# Reading a Nanobody Interface on a Helicobacter YlxR Domain

A tryptophan near the end of a helix is the most distinctive feature of this site. Beside it, the helix shows the binder an isoleucine and a row of glutamates, and a strand adds a small greasy patch of valine and alanine. The target is a YlxR domain-containing protein from Helicobacter, and the binder is a nanobody.

Target sequence: MPSSLSSRHFCSSKSVRMCVGCRKRFLQPELLRLAVLDSSVVAFGGVGRSFYFCKECLTSEKVILKALARYKSLTDKPKNLQEIQEIAKEWKK

Starting nanobody: QVQLVESGGGLVQAGGSLRLSCAASESLSDSTYVGWFRQAPGPEREFVATILLSTGRTYYRNSVKGRFTISRDNAKNTVYLQMNNMKPEDTAVYYCAAWDVFGGGGGGNQAYWGQGTQVTVSS

Here is the predicted structure of the unmutated complex.
């Protein structure tokens, strides 16, 4: 097998995206895709500004909160953390 | 195929109330958001409110918080948007949408959309 990064980039129909927590790249199905809808975070459904977290970053409240700092419309970061944690629980199911 | 049908739109005077309904043709999974978006003249649909069926947690656009309430009746596969103290800027076509936390649309993340219902608030 060629290096896993090489093969996946050339042969995959799936996109590669960056986790906003650790800034590492993953295949899109390996990431939770979220959306900013006004001041709330929900799972992405085709509308809203989207961003991604990997499974590892979703286990760290500090990492999540630090990543949310870039989203100015999210004025209540503790609320948004709780929103993300609940979505992550559904996603891992 | 899930179909969403909105009803309850119409003309209302400023300060008035309307209740929108979004009926799903079949039961939606618990991992589903059901929500409302609106479109005034212009290219983008604006988020209004959504509810996550598994937790019952509700989410609102700040400009409607305290005036609009989203709720559900699981026995009827229906989600409601109660709109109180309406303002002219609430005038739009309101769309019901449903989408899954898992991204049943995967990387495409597709939502089911209703056809829309017109809401007009006159001064």
């Amino acid at each position: 097998m060629p290096s896993s990064l090489s093969s996946r980039h050339f042969c995959s129909s799936k996109s590669v995206r960056m986790c906003v927590g650790c800034r590492k790249r993953f295949l899109q199905p390996e990431l939770l895709r979220l959306a900013v809808l006004d001041s709330s975070v929900v799972a992405f459904g085709g509308v809203g500004r989207s961003f991604y977290f990997c499974k590892e970053c979703l286990t760290s409240e500090k990492v999540i909160l630090k990543a949310l700092a870039r989203y100015k419309s999210l004025t209540d970061k503790p609320k948004n953390l709780q929103e993300i944690q609940e979505i992550a629980k559904e996603w891992k199911k | 195929q899930v179909q969403l049908v909105e009803s309850g739109g119409g003309l209302v005077q400023a300060g008035g109330s309307l209740r929108l309904s979004c009926a799903a043709s079949e039961s939606l999974s618990d991992s589903t958001y059901v929500g409302w978006f609106r479109q005034a003249p212009g290219p983008e649909r604006e988020f209004v409110a959504t509810i996550l069926l598994s937790t019952g947690r509700t989410y609102y656009r700040n400009s409607v918080k305290g005036r609009f309430t989203i709720s559900r009746d699981n026995a009827k596969n229906t989600v409601y948007l109660q709109m109180n103290n309406m303002k002219p800027e609430d005038t739009a076509v309101y769309y019901c949408a449903a989408w899954d936390v898992f991204g049943g649309g995967g990387g495409g993340n597709q939502a089911y959309w209703g056809q829309g219902t017109q809401v007009t608030v006159s001064s």

Numbers count along each chain as shown, not by an antibody scheme. The structures and the binding outcomes here are both computed; nothing has been measured.

On the target, the tryptophan is Trp91, the isoleucine Ile87, the glutamates Glu83, Glu86 and Glu90, and the patch Val42 and Ala43. The starting binder places Tyr33, Trp99 and Val101 around Ala43, while its Arg57 pairs with Glu86. This binder is the first template. A design replaces it only when predicted to be better; otherwise the next design starts from the same template.

## 1. Gly107Thr

Binder Gly107 sits in CDR3, where its backbone hydrogen-bonds to target Gln28. What happens when this flexible residue becomes a bulkier, polar threonine?

Result: the design is predicted to bind about as tightly as the template. Thr107 has no steady target contact, and nearby Asn109 loses its contacts with target Phe44 and Gly46. In exchange, the backbone of Gly104 bonds with that of target Arg33. Perhaps this part of the loop can trade one set of polar contacts for another at little cost.

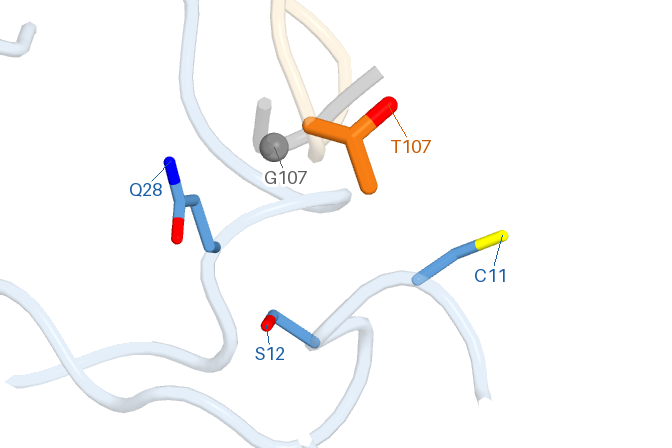
Gly107Thr near target Cys11, Ser12 and Gln28, with the old side chain in gray, the new one in orange and the target's residues in blue. Throughout, dashed lines are the polar contacts of just the one model drawn; the text follows the consensus of the predictions, so the two can differ.

## 2. Tyr33Trp/Trp99Ser

Tyr33, in CDR1, packs on target Val42 and Ala43, and its side chain hydrogen-bonds to Ala43's backbone. Trp99, in CDR3, also bonds to that backbone and packs on Gly45. Can a larger ring at 33 make up for a small serine at 99?

Result: this design is expected to be a far weaker binder. Neither new residue can be placed reliably at the interface. Serine lacks tryptophan's broad aromatic surface, which may contribute, but the two substitutions came together and their effects cannot be separated.

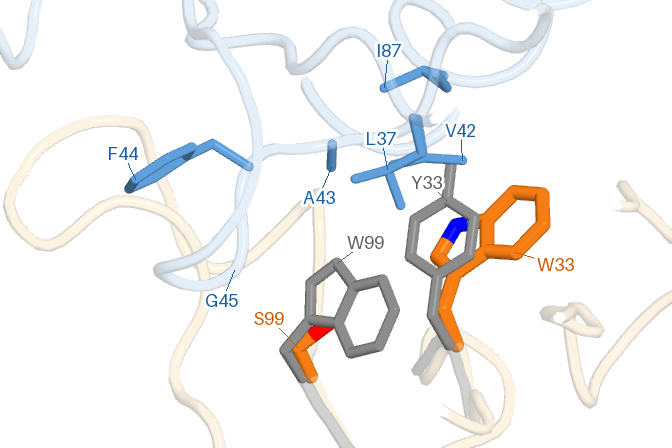
Tyr33Trp/Trp99Ser laid onto the earlier design's pose, near target Leu37, Val42, Ala43, Phe44, Gly45 and Ile87.

## 3. Thr50Ser

Thr50, in CDR2, makes only marginal contact with target Val42. Serine keeps the hydroxyl and drops one methyl group. Does so small a trim matter?

Result: the substitution is predicted to destabilize the complex severely, and Ser50 has no dependable modelled position. The template's slight contact with Val42 does not explain so large a drop.

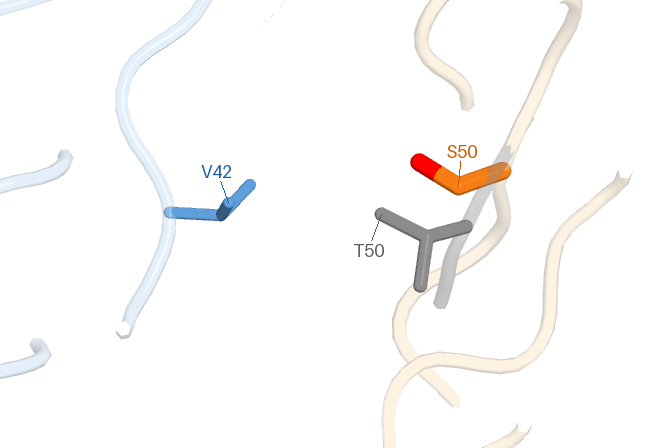
Thr50Ser near target Val42.

## 4. Tyr33Pro/Ser54Gly

Tyr33 returns here, now exchanged for a compact, rigid proline. Ser54, in CDR2, hydrogen-bonds to target Glu90, and glycine has no side chain to do so. How does the interface respond to both?

Result: the design is predicted to bind far more weakly. The whole pose shifts. Pro33 packs on Ala43 and Gly45 but loses Val42 and the hydrogen bond, and Gly54 makes no steady contact. Arg57 gains a salt bridge with Glu83, which evidently does not compensate. Loss of the aromatic ring is a plausible factor, though the pair hides each share.

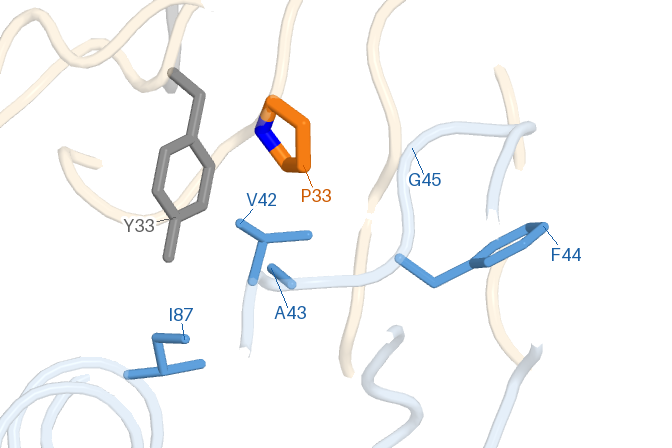
Tyr33Pro near target Val42, Ala43, Phe44, Gly45 and Ile87.

## 5. Gly105Arg

Gly105 lies in the glycine-rich stretch of CDR3 and has no steady target contact. Would a long, positively charged arginine find a partner on this acidic target surface?

Result: little change is predicted in binding. Arg105 makes no steady contact either, so its charge appears to go unused.

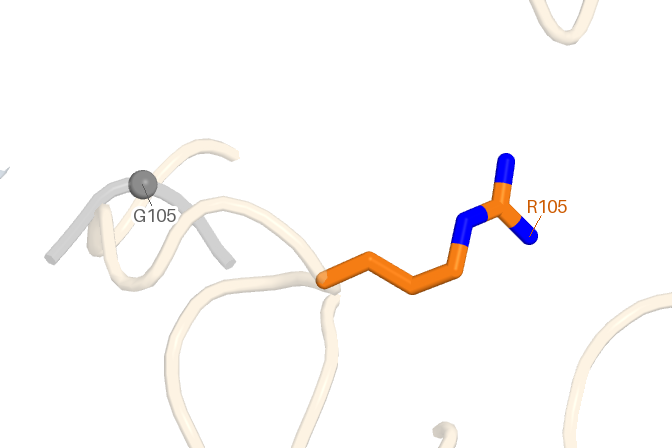
Gly105Arg with the old binder laid onto the new pose; no target residue is close enough to be drawn.

## 6. Arg57Tyr

Arg57, in CDR2, packs on target Glu86 and forms a salt bridge with it. Tyrosine offers an aromatic surface but no positive charge. Is packing alone enough?

Result: the design is expected to be a weaker binder. Tyr57 still packs on Glu86, but the salt bridge is gone, the likeliest reason for the decline. Asn109 also loses its contacts with Phe44 and Gly46, while Gly104 gains a backbone bond with Arg33, the same exchange seen with Gly107Thr.

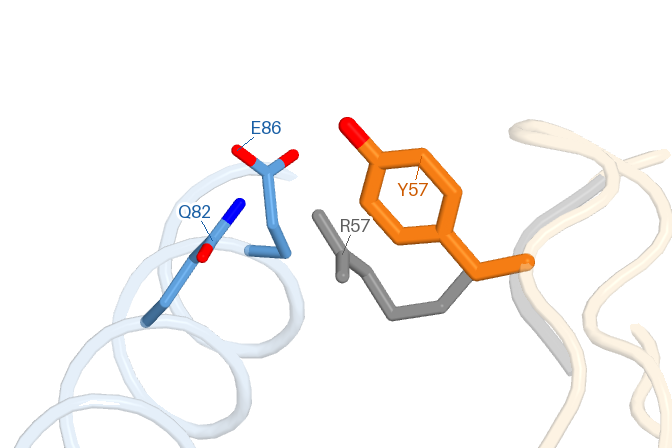
Arg57Tyr near target Gln82 and Glu86.

## 7. Tyr33Leu/Arg57Gly

Leucine at 33 is greasy but not aromatic. Glycine at 57 removes both the packing and the charge facing Glu86. What becomes of the template with both in place?

Result: the design is predicted to bind far more weakly, with neither new residue reliably placed. Both original side chains had clear roles, so this design alone cannot say which loss matters more.

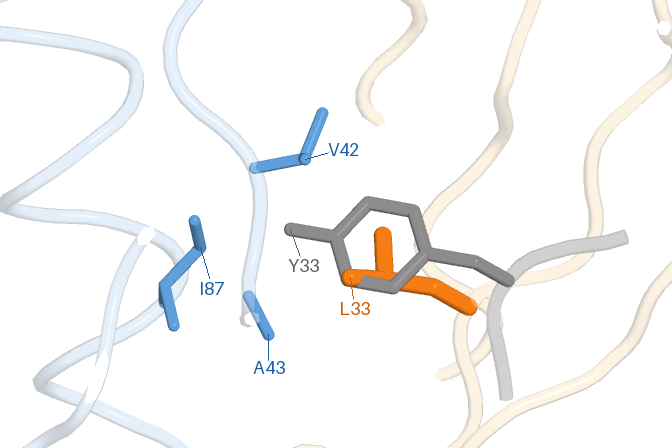
Tyr33Leu near target Val42, Ala43 and Ile87.

## 8. Arg57Ala/Asn109Thr

Alanine shortens Arg57 to a stub. Asn109, in CDR3, packs on target Phe44, bonds to its backbone through the side chain, and pairs with Gly46 backbone to backbone. How does the complex fare with threonine there?

Result: the pair is predicted to destabilize the complex. Ala57 has no steady contact, whereas Thr109 still packs on Phe44 and adds Gly45. The lost salt bridge with Glu86 may again weigh most, but the two effects remain entangled.

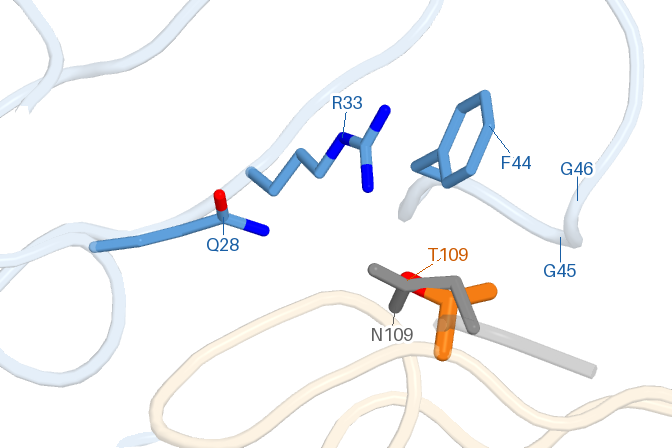
Asn109Thr near target Gln28, Arg33, Phe44, Gly45 and Gly46.

## 9. Tyr33Leu

Here leucine replaces Tyr33 alone, with Arg57 intact. Can a greasy, non-aromatic side chain serve beside Val42 and Ala43?

Result: the design is expected to be a far weaker binder, and Leu33 has no reliable position. This substitution is therefore enough by itself to cause a large predicted loss. Leucine has neither the aromatic ring nor the hydroxyl, and this design does not show which is missed.

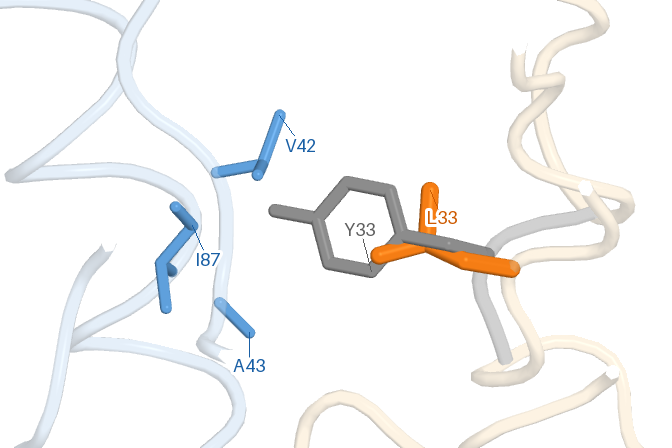
Tyr33Leu, as a single substitution, near target Val42, Ala43 and Ile87.

## 10. Asn109Asp

Aspartate is close to asparagine in size but carries a negative charge. Does that matter beside target Phe44 and Gly46?

Result: predicted binding is essentially unchanged. Asp109 keeps its packing on Phe44 and its backbone pairing with Gly46, losing only the side-chain hydrogen bond to Phe44's backbone. That bond seems to contribute little.

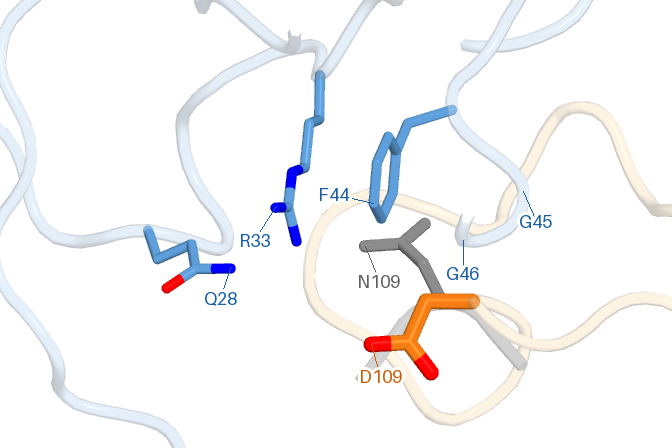
Asn109Asp near target Gln28, Arg33, Phe44, Gly45 and Gly46.

## 11. Asp30Ser/Asp100Ser

Asp30, in CDR1, has no steady target contact, and Asp100, in CDR3, only grazes Ala43. What follows when two negative charges become small, neutral serines?

Result: the design is predicted to bind more tightly, and both serines enter the template. Neighbouring Ser31 gains a hydrogen bond to Glu90, while Asn109 loses its bond to Phe44's backbone. Less negative charge facing a glutamate-rich target may help, though the share of each serine is unknown.

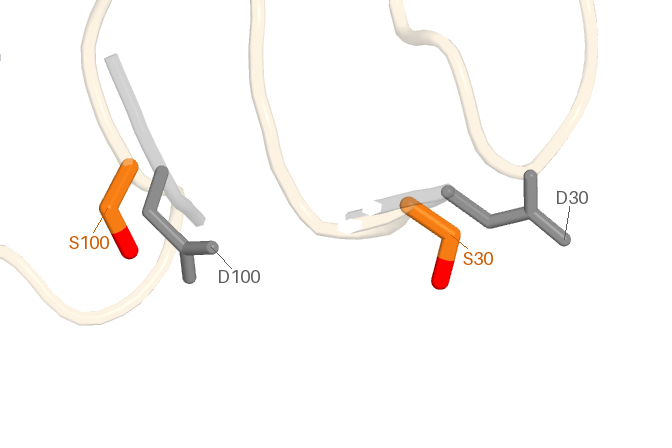
Asp30Ser/Asp100Ser; no target residue is close enough to be drawn.

## 12. Ser30Ala/Trp99His

The new Ser30 has no steady contact of its own. Trp99 packs on Leu37 and Gly45 and bonds to Ala43's backbone. Can histidine, a smaller and more polar ring, take over while alanine sits at 30?

Result: the design is predicted to bind far more weakly, and neither replacement is placed with any certainty. Histidine covers less greasy surface than tryptophan, a possible reason, but the alanine came with it.

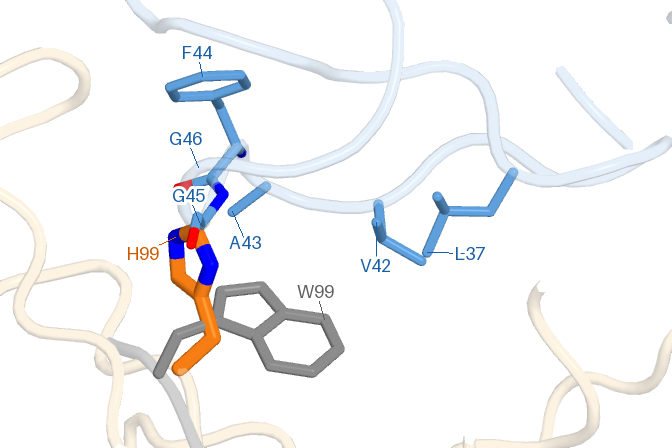
Trp99His laid onto the earlier design's pose, near target Leu37, Val42, Ala43, Phe44, Gly45 and Gly46.

## 13. Tyr33Phe

Phenylalanine keeps the ring of Tyr33 and removes its hydroxyl, and with it the hydrogen bond to Ala43's backbone. Which counts for more, the bond or a fully greasy ring?

Result: the substitution is predicted to stabilize the complex, and Phe33 joins the template. It packs on Val42 and Ala43 as before and adds Ile87. Trp99 now packs on Ala43, and Val101 exchanges Trp91 for Ile87. A nonpolar aromatic ring seems to suit this greasy pocket better than one with a hydroxyl.

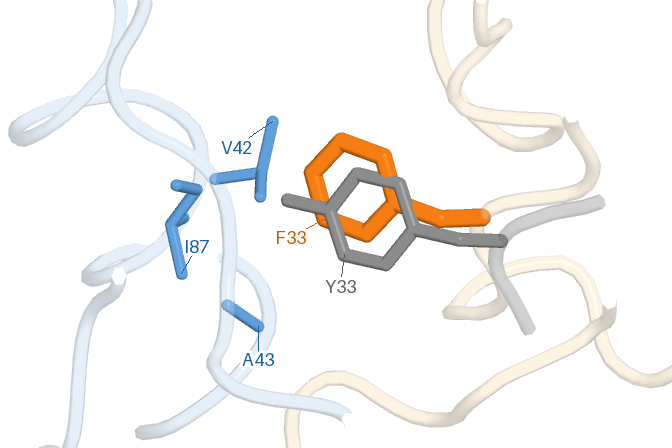
Tyr33Phe near target Val42, Ala43 and Ile87.

## 14. Gln110Glu

Gln110, late in CDR3, just brushes target Gly45. Glutamate has a similar shape but a negative charge. Is the difference felt?

Result: the design is predicted to bind about equally well. Glu110 makes no steady contact, so position 110 appears to lie at the margin of the interface.

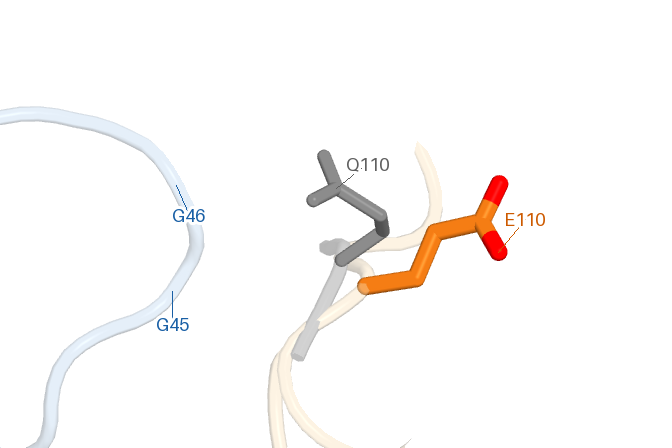
Gln110Glu near target Gly45 and Gly46.

## 15. Ser54Asp/Tyr59Val

Ser54 hydrogen-bonds to Glu90. Tyr59, also in CDR2, packs on target Ser40, Val42 and Glu83. What do an acid at 54 and a smaller greasy residue at 59 do together?

Result: the design is expected to be a far weaker binder. Asp54 forms a salt bridge with target Lys93 but sits near Glu90, a like charge. Val59 keeps Ser40 and Val42 and loses Glu83. Repulsion and lost aromatic surface are both plausible causes that this pair cannot separate.

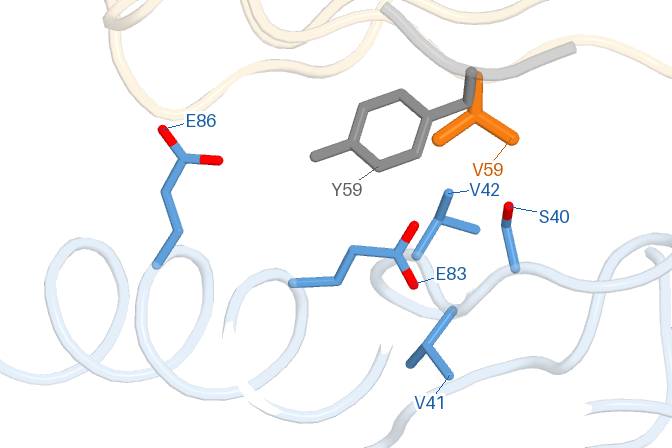
Tyr59Val near target Ser40, Val41, Val42, Glu83 and Glu86.

## 16. Gly105Asp

Gly105, which only skims target Gln28 and Pro29, now becomes a negatively charged aspartate. Does the sign of the charge make a difference here?

Result: no real change is predicted. Asp105 lightly touches Lys14 and Pro29 without forming a firm contact.

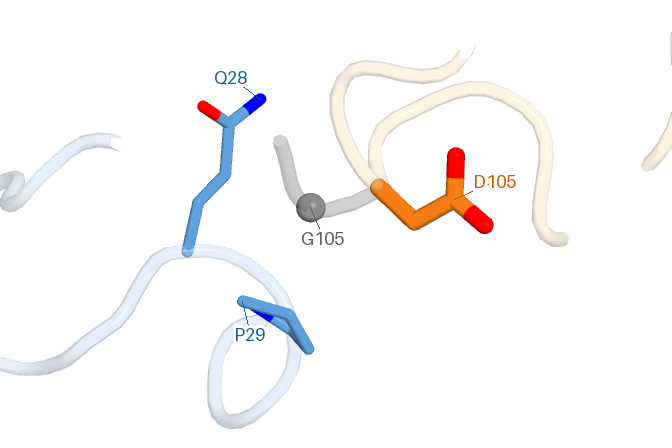
Gly105Asp near target Gln28 and Pro29.

## 17. Leu52Phe

Leu52, in CDR2, barely reaches target Glu86. Phenylalanine is larger, flat and aromatic. What does the extra surface do against the helix?

Result: the design is predicted to bind more tightly, and Phe52 is carried forward. It packs on Glu86, Ile87 and Glu90. Ser54 and Thr55 also gain packing on the helix, and the hydrogen bond to Glu90 passes from Ser31 to Ser30. Arg61 loses its salt bridge with Asp38, yet broader contact with the helix may outweigh that.

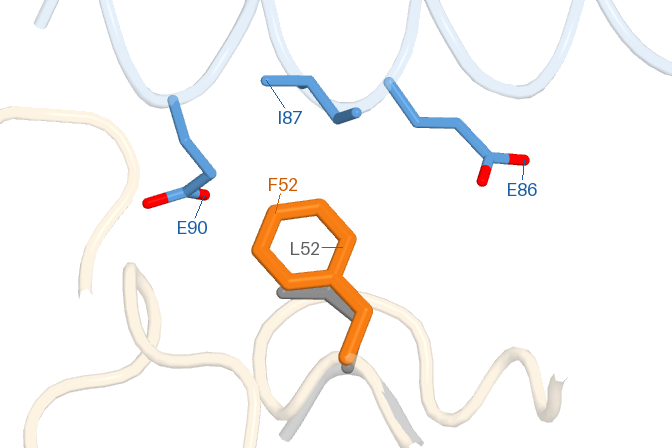
Leu52Phe near target Glu86, Ile87 and Glu90.

## 18. Gly105Tyr

At Gly105, still only skimming Gln28, the substitution is now a large aromatic tyrosine. Can it find a surface to cover?

Result: predicted binding stays level with the template. Tyr105 has no steady target contact, so its added bulk seems neither to help nor to hinder.

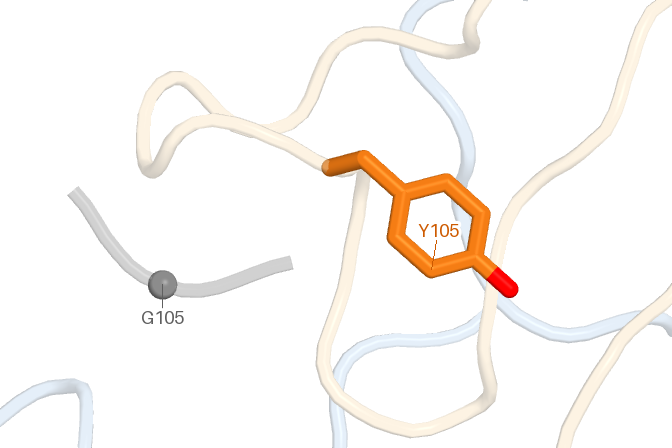
Gly105Tyr with the old binder laid onto the new pose; no target residue is close enough to be drawn.

## What this target wants from a binder

The best design overall is the template carrying Asp30Ser, Asp100Ser, Tyr33Phe and Leu52Phe. It is predicted to bind far more tightly than the starting nanobody.

Final sequence: QVQLVESGGGLVQAGGSLRLSCAASESLSSSTFVGWFRQAPGPEREFVATIFLSTGRTYYRNSVKGRFTISRDNAKNTVYLQMNNMKPEDTAVYYCAAWSVFGGGGGGNQAYWGQGTQVTVSS

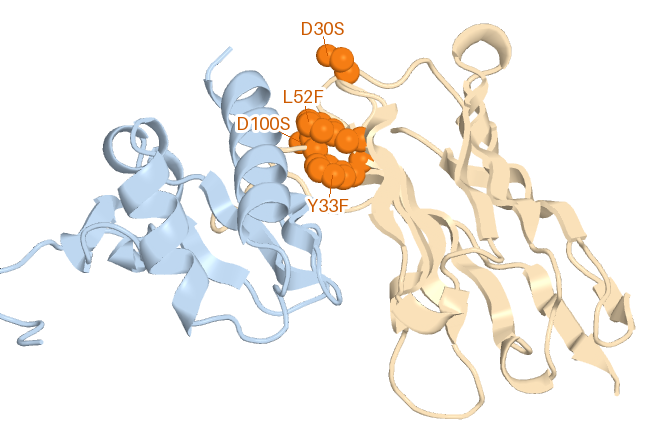
The whole final complex, with the target in pale blue, the binder in pale orange and the side chains that differ from the start as orange spheres.

The predictions favor a greasy, aromatic core against Val42, Ala43 and Ile87. Position 33 wants phenylalanine: tyrosine is acceptable, leucine alone is very costly, and proline and tryptophan appear only in failed pairs. Position 52 also favors phenylalanine, which spreads over the helix. Tryptophan at 99 looks worth keeping, though both of its replacements came with another change.

Around that core, the glutamates call for positive or neutral polar partners. Arginine at 57 is favored for its salt bridge with Glu86. Serine at 54 suits Glu90, while aspartate there is doubtful, having been tried only alongside Tyr59Val. Serines at 30 and 100 are favored as a pair over aspartates. Threonine at 50 is best left alone, for reasons the contacts do not reveal.

Positions 105, 107 and 110 tolerate the substitutions tried, as 109 does aspartate, so they offer freedom but little predicted gain. The pattern to avoid is a lost aromatic ring at 33, a lost positive charge at 57, or new negative charge facing the helix's glutamates.